Side-chain swaps in a nanobody designed against a Bacillus ArsR-family protein

The target was a possible ArsR-family transcriptional regulator from Bacillus, or one domain of it: MNISKVDLLLRSDLRVHILSYLLDGKAYPASELAHVAKIKPKTATYHLSKMQEEGILSIEKHGKHSYYRIFNSEISKILESFLVASPQEKIKPLLQSYLKN

Starting nanobody, numbered sequentially along the chain: QVQLVESGGGLVQAGGSLKVSCAASGRSLSDYNMAWFRQAPGKEREFVSGIGMRGATVYADSVKGRFTISRDNTKNTVSLQMDSLKPEDTAVYYCAALEHPPYRMRDPDYADYWGQGTQVTVSS

Predicted starting complex, target first:
Amino acid sequence: MNISKVDLLLRSDLRVHILSYLLDGKAYPASELAHVAKIKPKTATYHLSKMQEEGILSIEKHGKHSYYRIFNSEISKILESFLVASPQEKIKPLLQSYLKN
Amino acid sequence: QVQLVESGGGLVQAGGSLKVSCAASGRSLSDYNMAWFRQAPGKEREFVSGIGMRGATVYADSVKGRFTISRDNTKNTVSLQMDSLKPEDTAVYYCAALEHPPYRMRDPDYADYWGQGTQVTVSS
């Protein structure tokens, strides 16, 4: 079994879930994104910070809390195109390959 | 709550064209991923096409290149232009709205709202 492939797939699924929630264009705090993705707040913050460093997300301050949104509408459109095409088709071939072995 | 009403179905000869539309009331479609499904007699409901909140589209292989999905958020409608129609396209066409992520548009179990359907019949 390729542990790095399984770990990457799991992390991709979490980011995909978070990004899908952000497609409405609104800004959300890490706690709400953690709740929606059913993950721990520390895990959510890790992924949000990495996506911000990668230029996918921007951060806003609302009082003491940091809110995240997708950086702009062009990135939102690109991400949506990936999301409508990818997750089931991406998961199915990997699972079928795994099961055949 | 959103209510969906399909229209534009009818009888058309093979090779012809038809446009079906889905009008929404109650809520703006700008907040939903939208999809068209179809069901022929004796068959299971199958995915036809989907369009995301930001306009990304996806098509079933059987209709790709012949069908074009579009949305008009100012008129609160989603439409499916169907060209080069074949008898195997004969079905009831259903409009669906999803609050769920766009990667769920192909799965009818994730559709939150359904229209009543409109019949499309393609004759030889």
């Amino acid at each position: 079994m390729n542990i790095s492939k399984v770990d990457l797939l799991l992390r991709s699924d979490l980011r995909v879930h978070i990004l899908s929630y952000l497609l409405d264009g609104k800004a959300y705090p890490a706690s709400e994104l953690a709740h929606v993705a059913k993950i721990k707040p520390k895990t959510a913050t890790y992924h949000l910070s990495k996506m911000q460093e990668e230029g996918i997300l921007s951060i806003e301050k609302h009082g003491k809390h940091s809110y995240y949104r997708i950086f702009n509408s062009e990135i939102s459109k690109i991400l949506e195109s990936f999301l409508v095409a990818s997750p089931q088709e991406k998961i199915k071939p990997l699972l079928q390959s795994y099961l055949k072995n | 709550q959103v209510q969906l009403v399909e229209s534009g179905g009818g009888l058309v000869q093979a090779g012809g064209s038809l446009k079906v539309s889905c009008a929404a009331s109650g809520r703006s479609l700008s907040d939903y991923n939208m999809a068209w499904f179809r069901q022929a007699p004796g068959k299971e409901r199958e995915f036809v096409s989907g369009i995301g909140m930001r306009g990304a589209t996806v098509y079933a292989d059987s209709v790709k290149g012949r069908f074009t999905i579009s949305r008009d958020n100012t008129k609160n409608t989603v439409s499916l232009q169907m060209d080069s129609l074949k008898p195997e396209d004969t079905a009831v066409y259903y409009c669906a709205a999803l609050e769920h992520p766009p990667y769920r548009m192909r799965d009818p179990d994730y559709a939150d709202y359904w229209g009543q359907g409109t019949q499309v019949t393609v004759s030889s």

All structures and binding outcomes are computed predictions, not measurements.

The model indicated that Met53Arg, in CDR2, weakened the interface. Met53 had rested against target Leu23 and hydrogen-bonded through its backbone to target Glu80. The variant could not be placed reliably, leaving the cause uncertain, and the starting design remained the baseline.

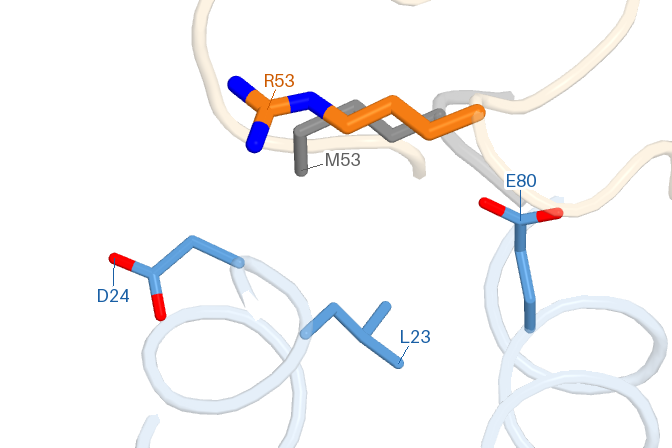
Met53Arg near target Leu23, Asp24 and Glu80, with the old side chain gray, the new one orange and target residues blue. Throughout, dashed lines are the polar contacts of just the one model drawn; a bond that most other predictions lack is treated as absent in the text.

Arg54Thr/Ala56Val/Tyr103Ala likely disfavored complex formation. In CDR2, Arg54 had hydrogen-bonded to the backbone of target Leu23 and Asp24, and Ala56 had lain against target Glu80, Ser81 and Val84. In CDR3, Tyr103 had covered target Val16 and Leu83. Crowding at 56 or lost coverage at 103 may have contributed, but the variant's placement was uncertain.

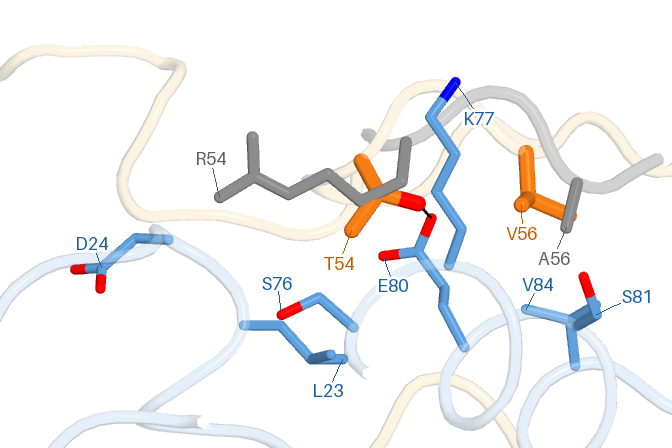
Arg54Thr/Ala56Val beside target Leu23, Asp24, Glu80 and Val84.

Arg54Leu/His100Lys/Pro102Val improved predicted affinity and became the baseline. Leu54 gave up the arginine's side-chain hydrogen bonds but still lay along target Ser76, Lys77 and Glu80. In CDR3, where His100 had made no lasting contact, Lys100 reached target Tyr21, formed a salt bridge with Asp24 and hydrogen-bonded to Tyr28. Val102, which unlike proline has a backbone NH, gained a backbone hydrogen bond to target Ser20. These polar contacts plausibly helped, although no swap was isolated.

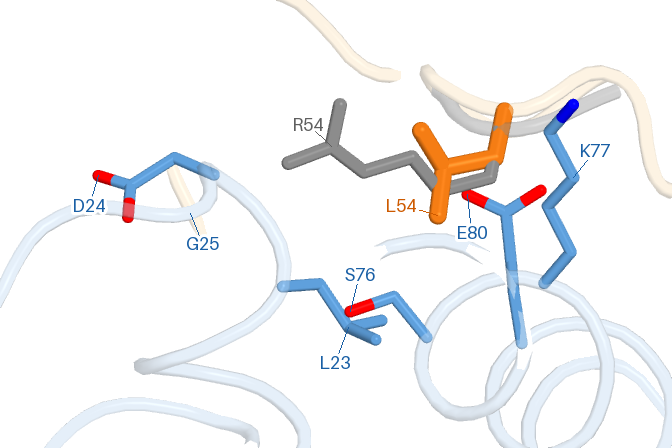
Arg54Leu among target Leu23, Asp24, Ser76, Lys77 and Glu80.

According to the model, Leu54Arg/Gly55Glu/Arg106Leu weakened the interface. Arg54 regained a hydrogen bond to the target's Leu23 backbone, but binder Met53 lost contact with that residue. Glu55, in CDR2, kept the backbone bond to target Glu80 while adding a like charge nearby. In CDR3, Leu106 removed a positive charge near target Lys90 but forfeited the hydrogen bond to the target's Val84 backbone.

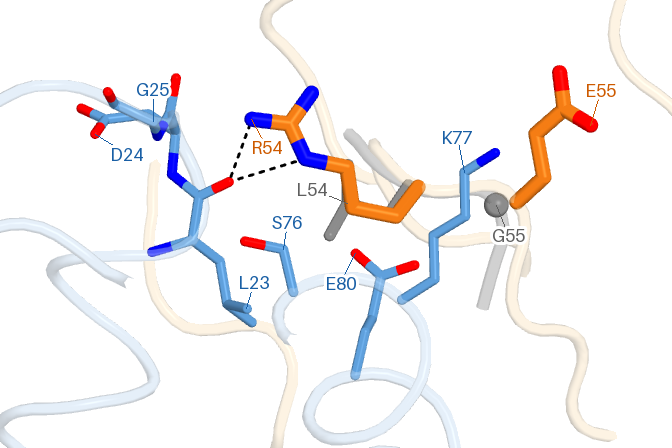
Leu54Arg/Gly55Glu near target Leu23, Lys77 and Glu80.

Leu54Ser/Lys100Arg/Tyr103Ile likely made complex formation much less favorable, and no dependable binding geometry emerged. Serine offered less nonpolar surface than Leu54, and isoleucine could not reproduce the hydrogen bond from Tyr103 to target His17. Arg100 preserved the charge, though perhaps not the fit, of lysine.

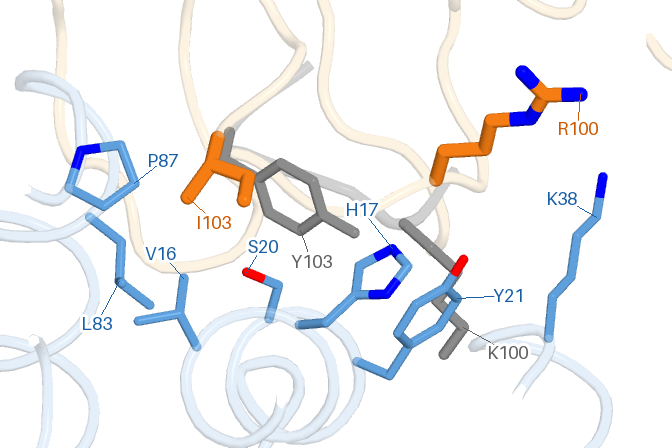
Tyr103Ile/Lys100Arg with target Val16, His17, Ser20 and Tyr21.

Gly52Lys/Lys100Asp/Tyr103Phe sharply reduced predicted affinity. Gly52, in CDR2, had only grazed target Glu80. Asp100 reversed the charge that had paired with target Asp24, and Phe103 lacked tyrosine's hydrogen-bonding hydroxyl. Repulsion was a plausible cause, but the modeled complex was too uncertain to confirm it.

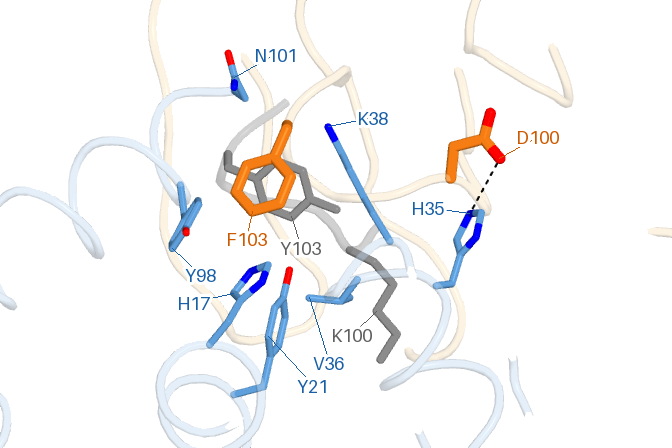
Tyr103Phe/Lys100Asp with target His17, Tyr21, His35 and Lys38.

In the model, Leu54Asn/Val102Tyr/Arg106Trp greatly weakened the interface, and the nanobody found no clear position. Asn54 made a nonpolar contact site polar, tyrosine may have been too large where Val102 met target Leu23 and Leu83, and Trp106 removed the arginine bonded to the target's Val84 backbone.

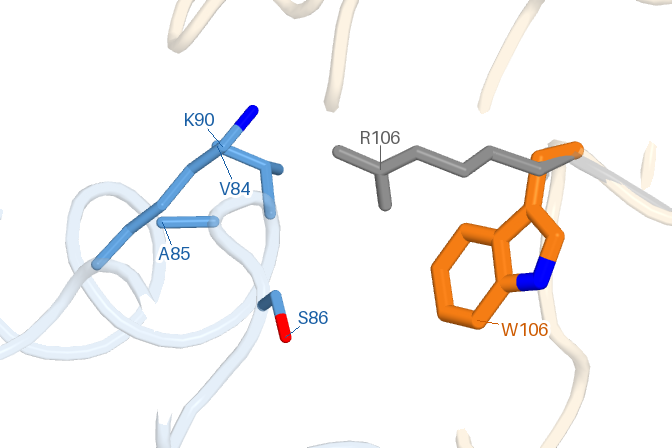
Arg106Trp overlaid on the earlier design's pose, near target Val84, Ala85, Ser86 and Lys90.

Leu54Pro/Gly55Ala/Tyr103Phe was likely to disfavor complex formation strongly. Binder residues 54 and 55 had both bonded to target Glu80 through their backbones. Proline removes a backbone NH and alanine is less flexible than glycine, so the loop may have been disturbed, while Phe103 again lacked the hydroxyl. The new contacts could not be established.

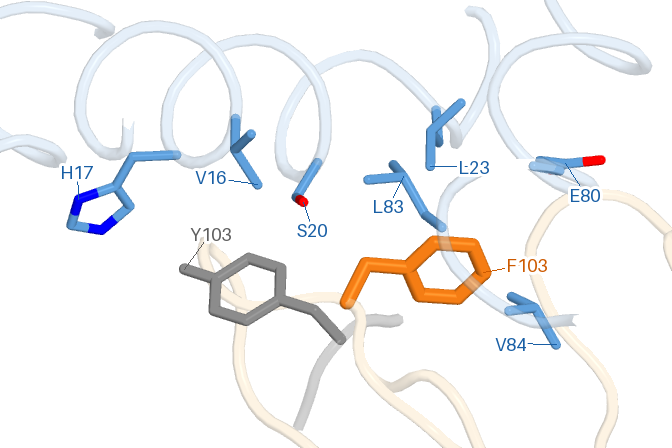
Tyr103Phe among target Val16, His17, Ser20 and Leu83.

For Met53Lys/Ala56Asn/Lys100Leu, predicted affinity fell steeply. Lys53 put a charge where methionine had met target Leu23 and Asp24, and Asn56 put a larger polar group where alanine had met target Val84. Leu100 could not form the salt bridge or side-chain hydrogen bond of lysine. Without a trustworthy pose, these effects remained conjectural.

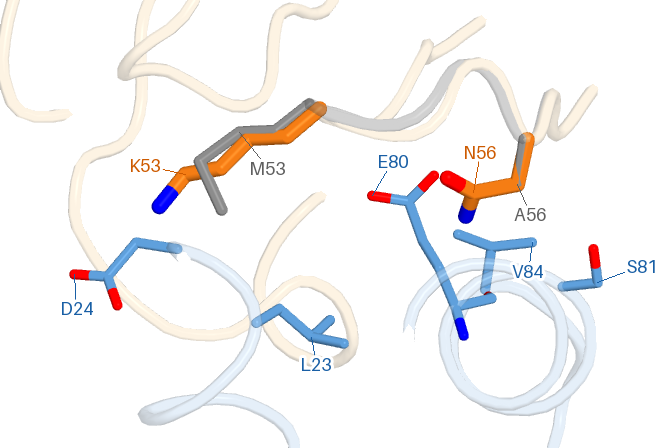
Ala56Asn/Met53Lys overlaid on the earlier design's pose, near target Leu23, Asp24, Glu80 and Val84.

The model indicated that Asn33His/Met53Arg/Tyr103Glu strengthened the interface, and this variant became the baseline. Glu103 kept the Val16 contact and His17 hydrogen bond of tyrosine and added a hydrogen bond to target Ser20, suggesting that a polar tip suited this helix. Arg53 lay against target Asp24, a complementary charge, although this swap had fared worse alone in the starting design. His33, in CDR1, remained peripheral, like the asparagine before it.

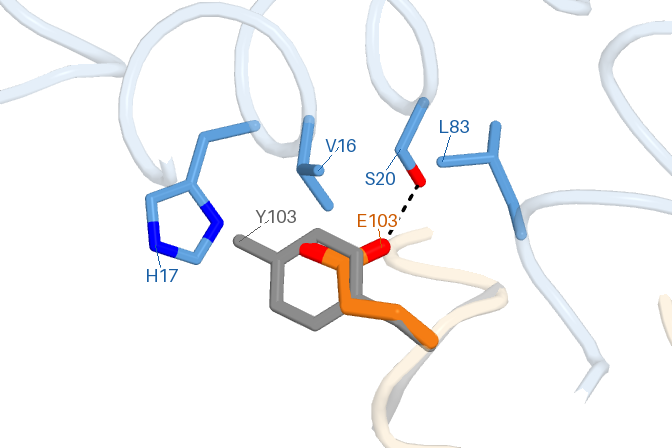
Tyr103Glu beside target Val16, His17, Ser20 and Leu83.

Gly52Leu/Val102Phe/Arg104Lys likely disfavored complex formation severely and yielded no reliable complex. Arg104, in CDR3, had made no persistent contact. The added bulk at 52, near target Glu80, or at 102, against target Leu23 and Leu83, therefore seemed the likelier cause.

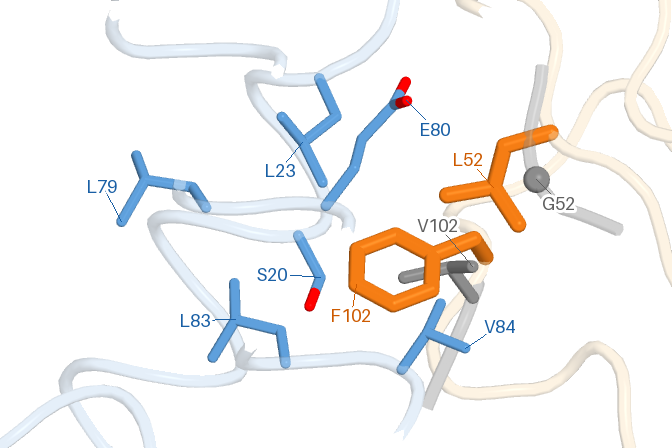
Val102Phe/Gly52Leu near target Ser20, Leu23, Glu80 and Leu83.

Leu29Ile/Ala111Tyr raised predicted affinity and was carried forward. Neither position 29 in CDR1 nor position 111 in CDR3 made steady contact with the target before or after, so the contacts did not explain the gain.

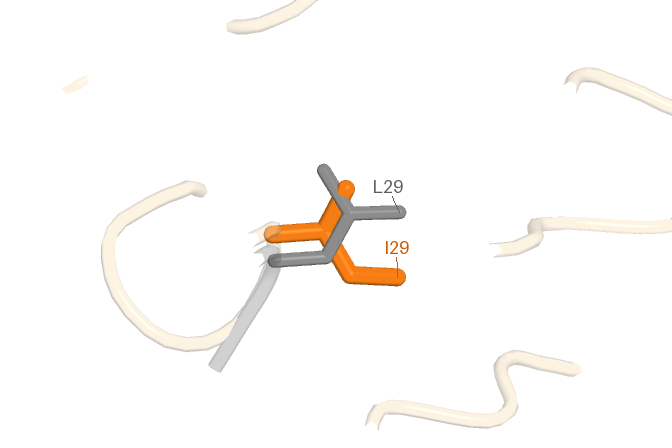
Leu29Ile, with no target residue close enough to be drawn.

By the model's account, Gly55Leu/Arg106Thr weakened the interface. Leu55 retained the backbone bond to target Glu80 but added no contact. Thr106, probably too short, lost the hydrogen bond to the target's Val84 backbone, as leucine had earlier.

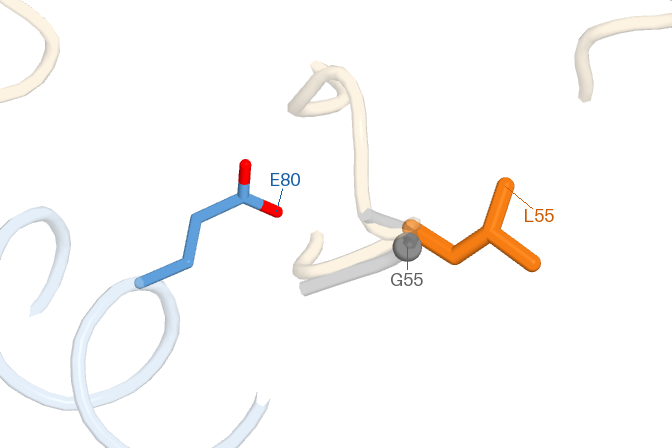
Gly55Leu beside target Glu80.

Leu54Tyr/Gly55Asn/Glu103Ile likely disfavored complex formation. Tyr54 added packing and a hydrogen bond at target Leu23, but Asn55 lost the backbone bond to target Glu80. Ile103 touched target Val16 and Leu83 while giving up the hydrogen bonds to His17 and Ser20. The polar losses apparently outweighed the added packing.

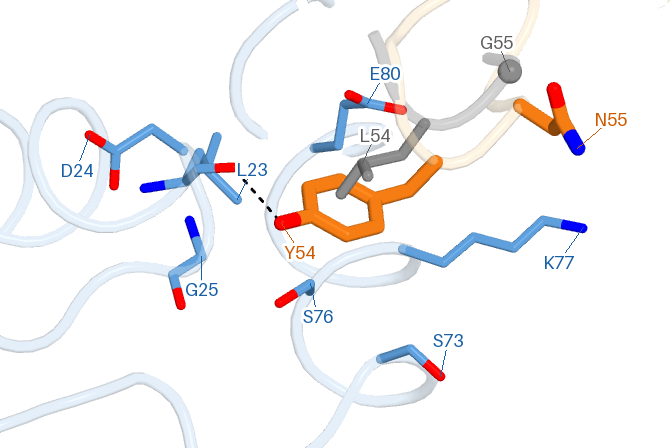
Leu54Tyr/Gly55Asn near target Leu23, Ser76, Lys77 and Glu80.

His33Tyr/Arg53Lys/Leu54Phe greatly lowered predicted affinity. Tyr33 pressed more closely on target Glu80, and Phe54 extended to target Leu23 and Ser73. However, Lys53 lost the contact with target Asp24, and binder Glu103 lost target Val16 and its His17 hydrogen bond. The larger rings may have shifted the nanobody at the expense of CDR3.

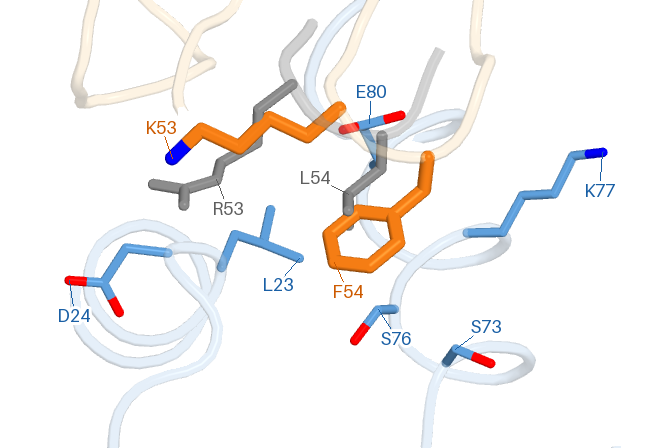
Leu54Phe/Arg53Lys among target Leu23, Asp24, Ser73 and Glu80.

The model suggested that Leu54Ile/Gly55Pro weakened the interface substantially. The variant's position was unresolved, but branching close to the backbone at 54 and a rigid residue without an NH at 55 could both have disrupted the loop's hydrogen bonds to target Glu80.

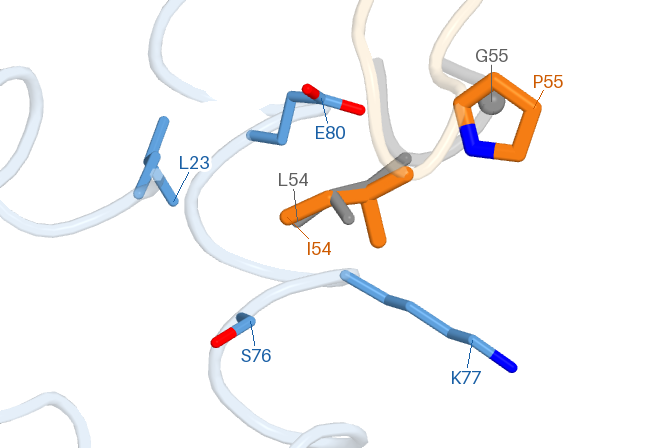
Leu54Ile/Gly55Pro near target Leu23, Ser76, Lys77 and Glu80.

Leu54Asn/Gly55Tyr likely made complex formation far less favorable. Both backbone bonds to target Glu80 survived, but Asn54 no longer touched target Ser76 or Lys77, and Tyr55 added nothing. Backbone bonding thus seemed insufficient without packing along this helix.

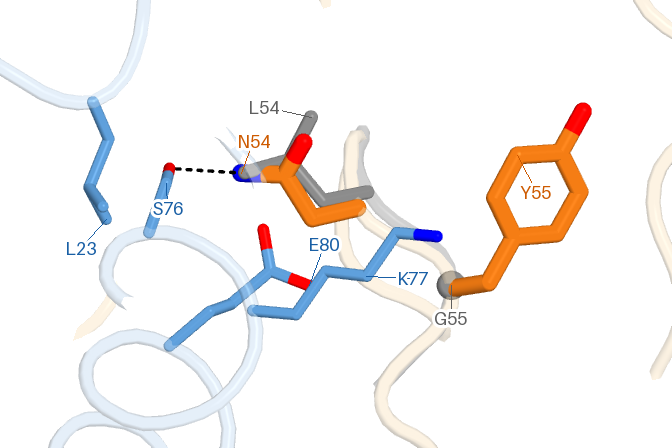
Leu54Asn/Gly55Tyr beside target Ser76, Lys77 and Glu80.

Pro101Gly, in CDR3, improved predicted affinity and was retained. Pro101 had only brushed target Ser20, whereas Gly101 formed a backbone hydrogen bond to it. Binder Glu103 also settled against target His17, and binder Arg104 gained a hydrogen bond to that histidine. Removing the proline ring probably let the loop fit the helix more closely.

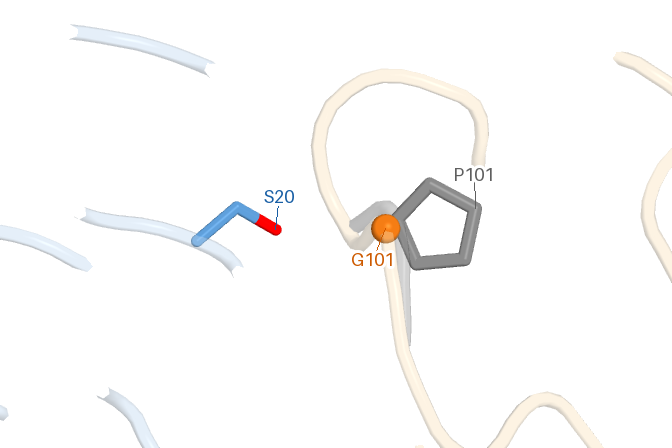
Pro101Gly beside target Ser20.

This variant was the best overall, with a confidently modeled interface and much stronger predicted binding than the start. It carried Leu29Ile/Asn33His/Met53Arg/Arg54Leu/His100Lys/Pro101Gly/Pro102Val/Tyr103Glu/Ala111Tyr.

Final sequence: QVQLVESGGGLVQAGGSLKVSCAASGRSISDYHMAWFRQAPGKEREFVSGIGRLGATVYADSVKGRFTISRDNTKNTVSLQMDSLKPEDTAVYYCAALEKGVERMRDPDYYDYWGQGTQVTVSS

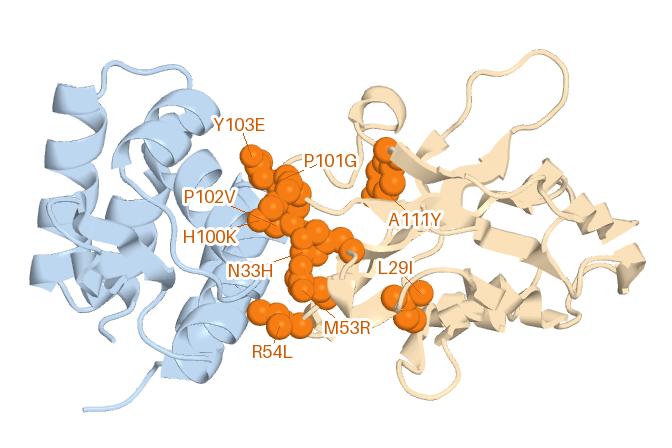
The whole final complex, with the target pale blue, the binder pale orange and side chains that differ from the start as orange spheres.

The predictions favored an interface carried by binder positions 53 to 56 and 100 to 106, although most swaps were tested only in combination. In CDR2, they favored a backbone that hydrogen-bonds to target Glu80, with arginine at 53 beside target Asp24, a medium nonpolar leucine at 54 along target Ser76 and Lys77, glycine at 55 and a small alanine at 56.

In CDR3, they favored a positive lysine at 100 for target Tyr21, Asp24 and Tyr28, followed by a flexible glycine and a compact valine whose backbones bond to target Ser20. Glutamate at 103 and arginine at 104 supplied hydrogen bonds to target His17, while Met105 covered target Val84 and a long arginine at 106 reached its backbone. The predictions argued against added bulk at 52, 55 or 56, proline at 54, 55 or 101, aromatic rings at 54 or 102, small polar residues at 54, nonpolar residues at 103, and replacing Lys100 or Arg106.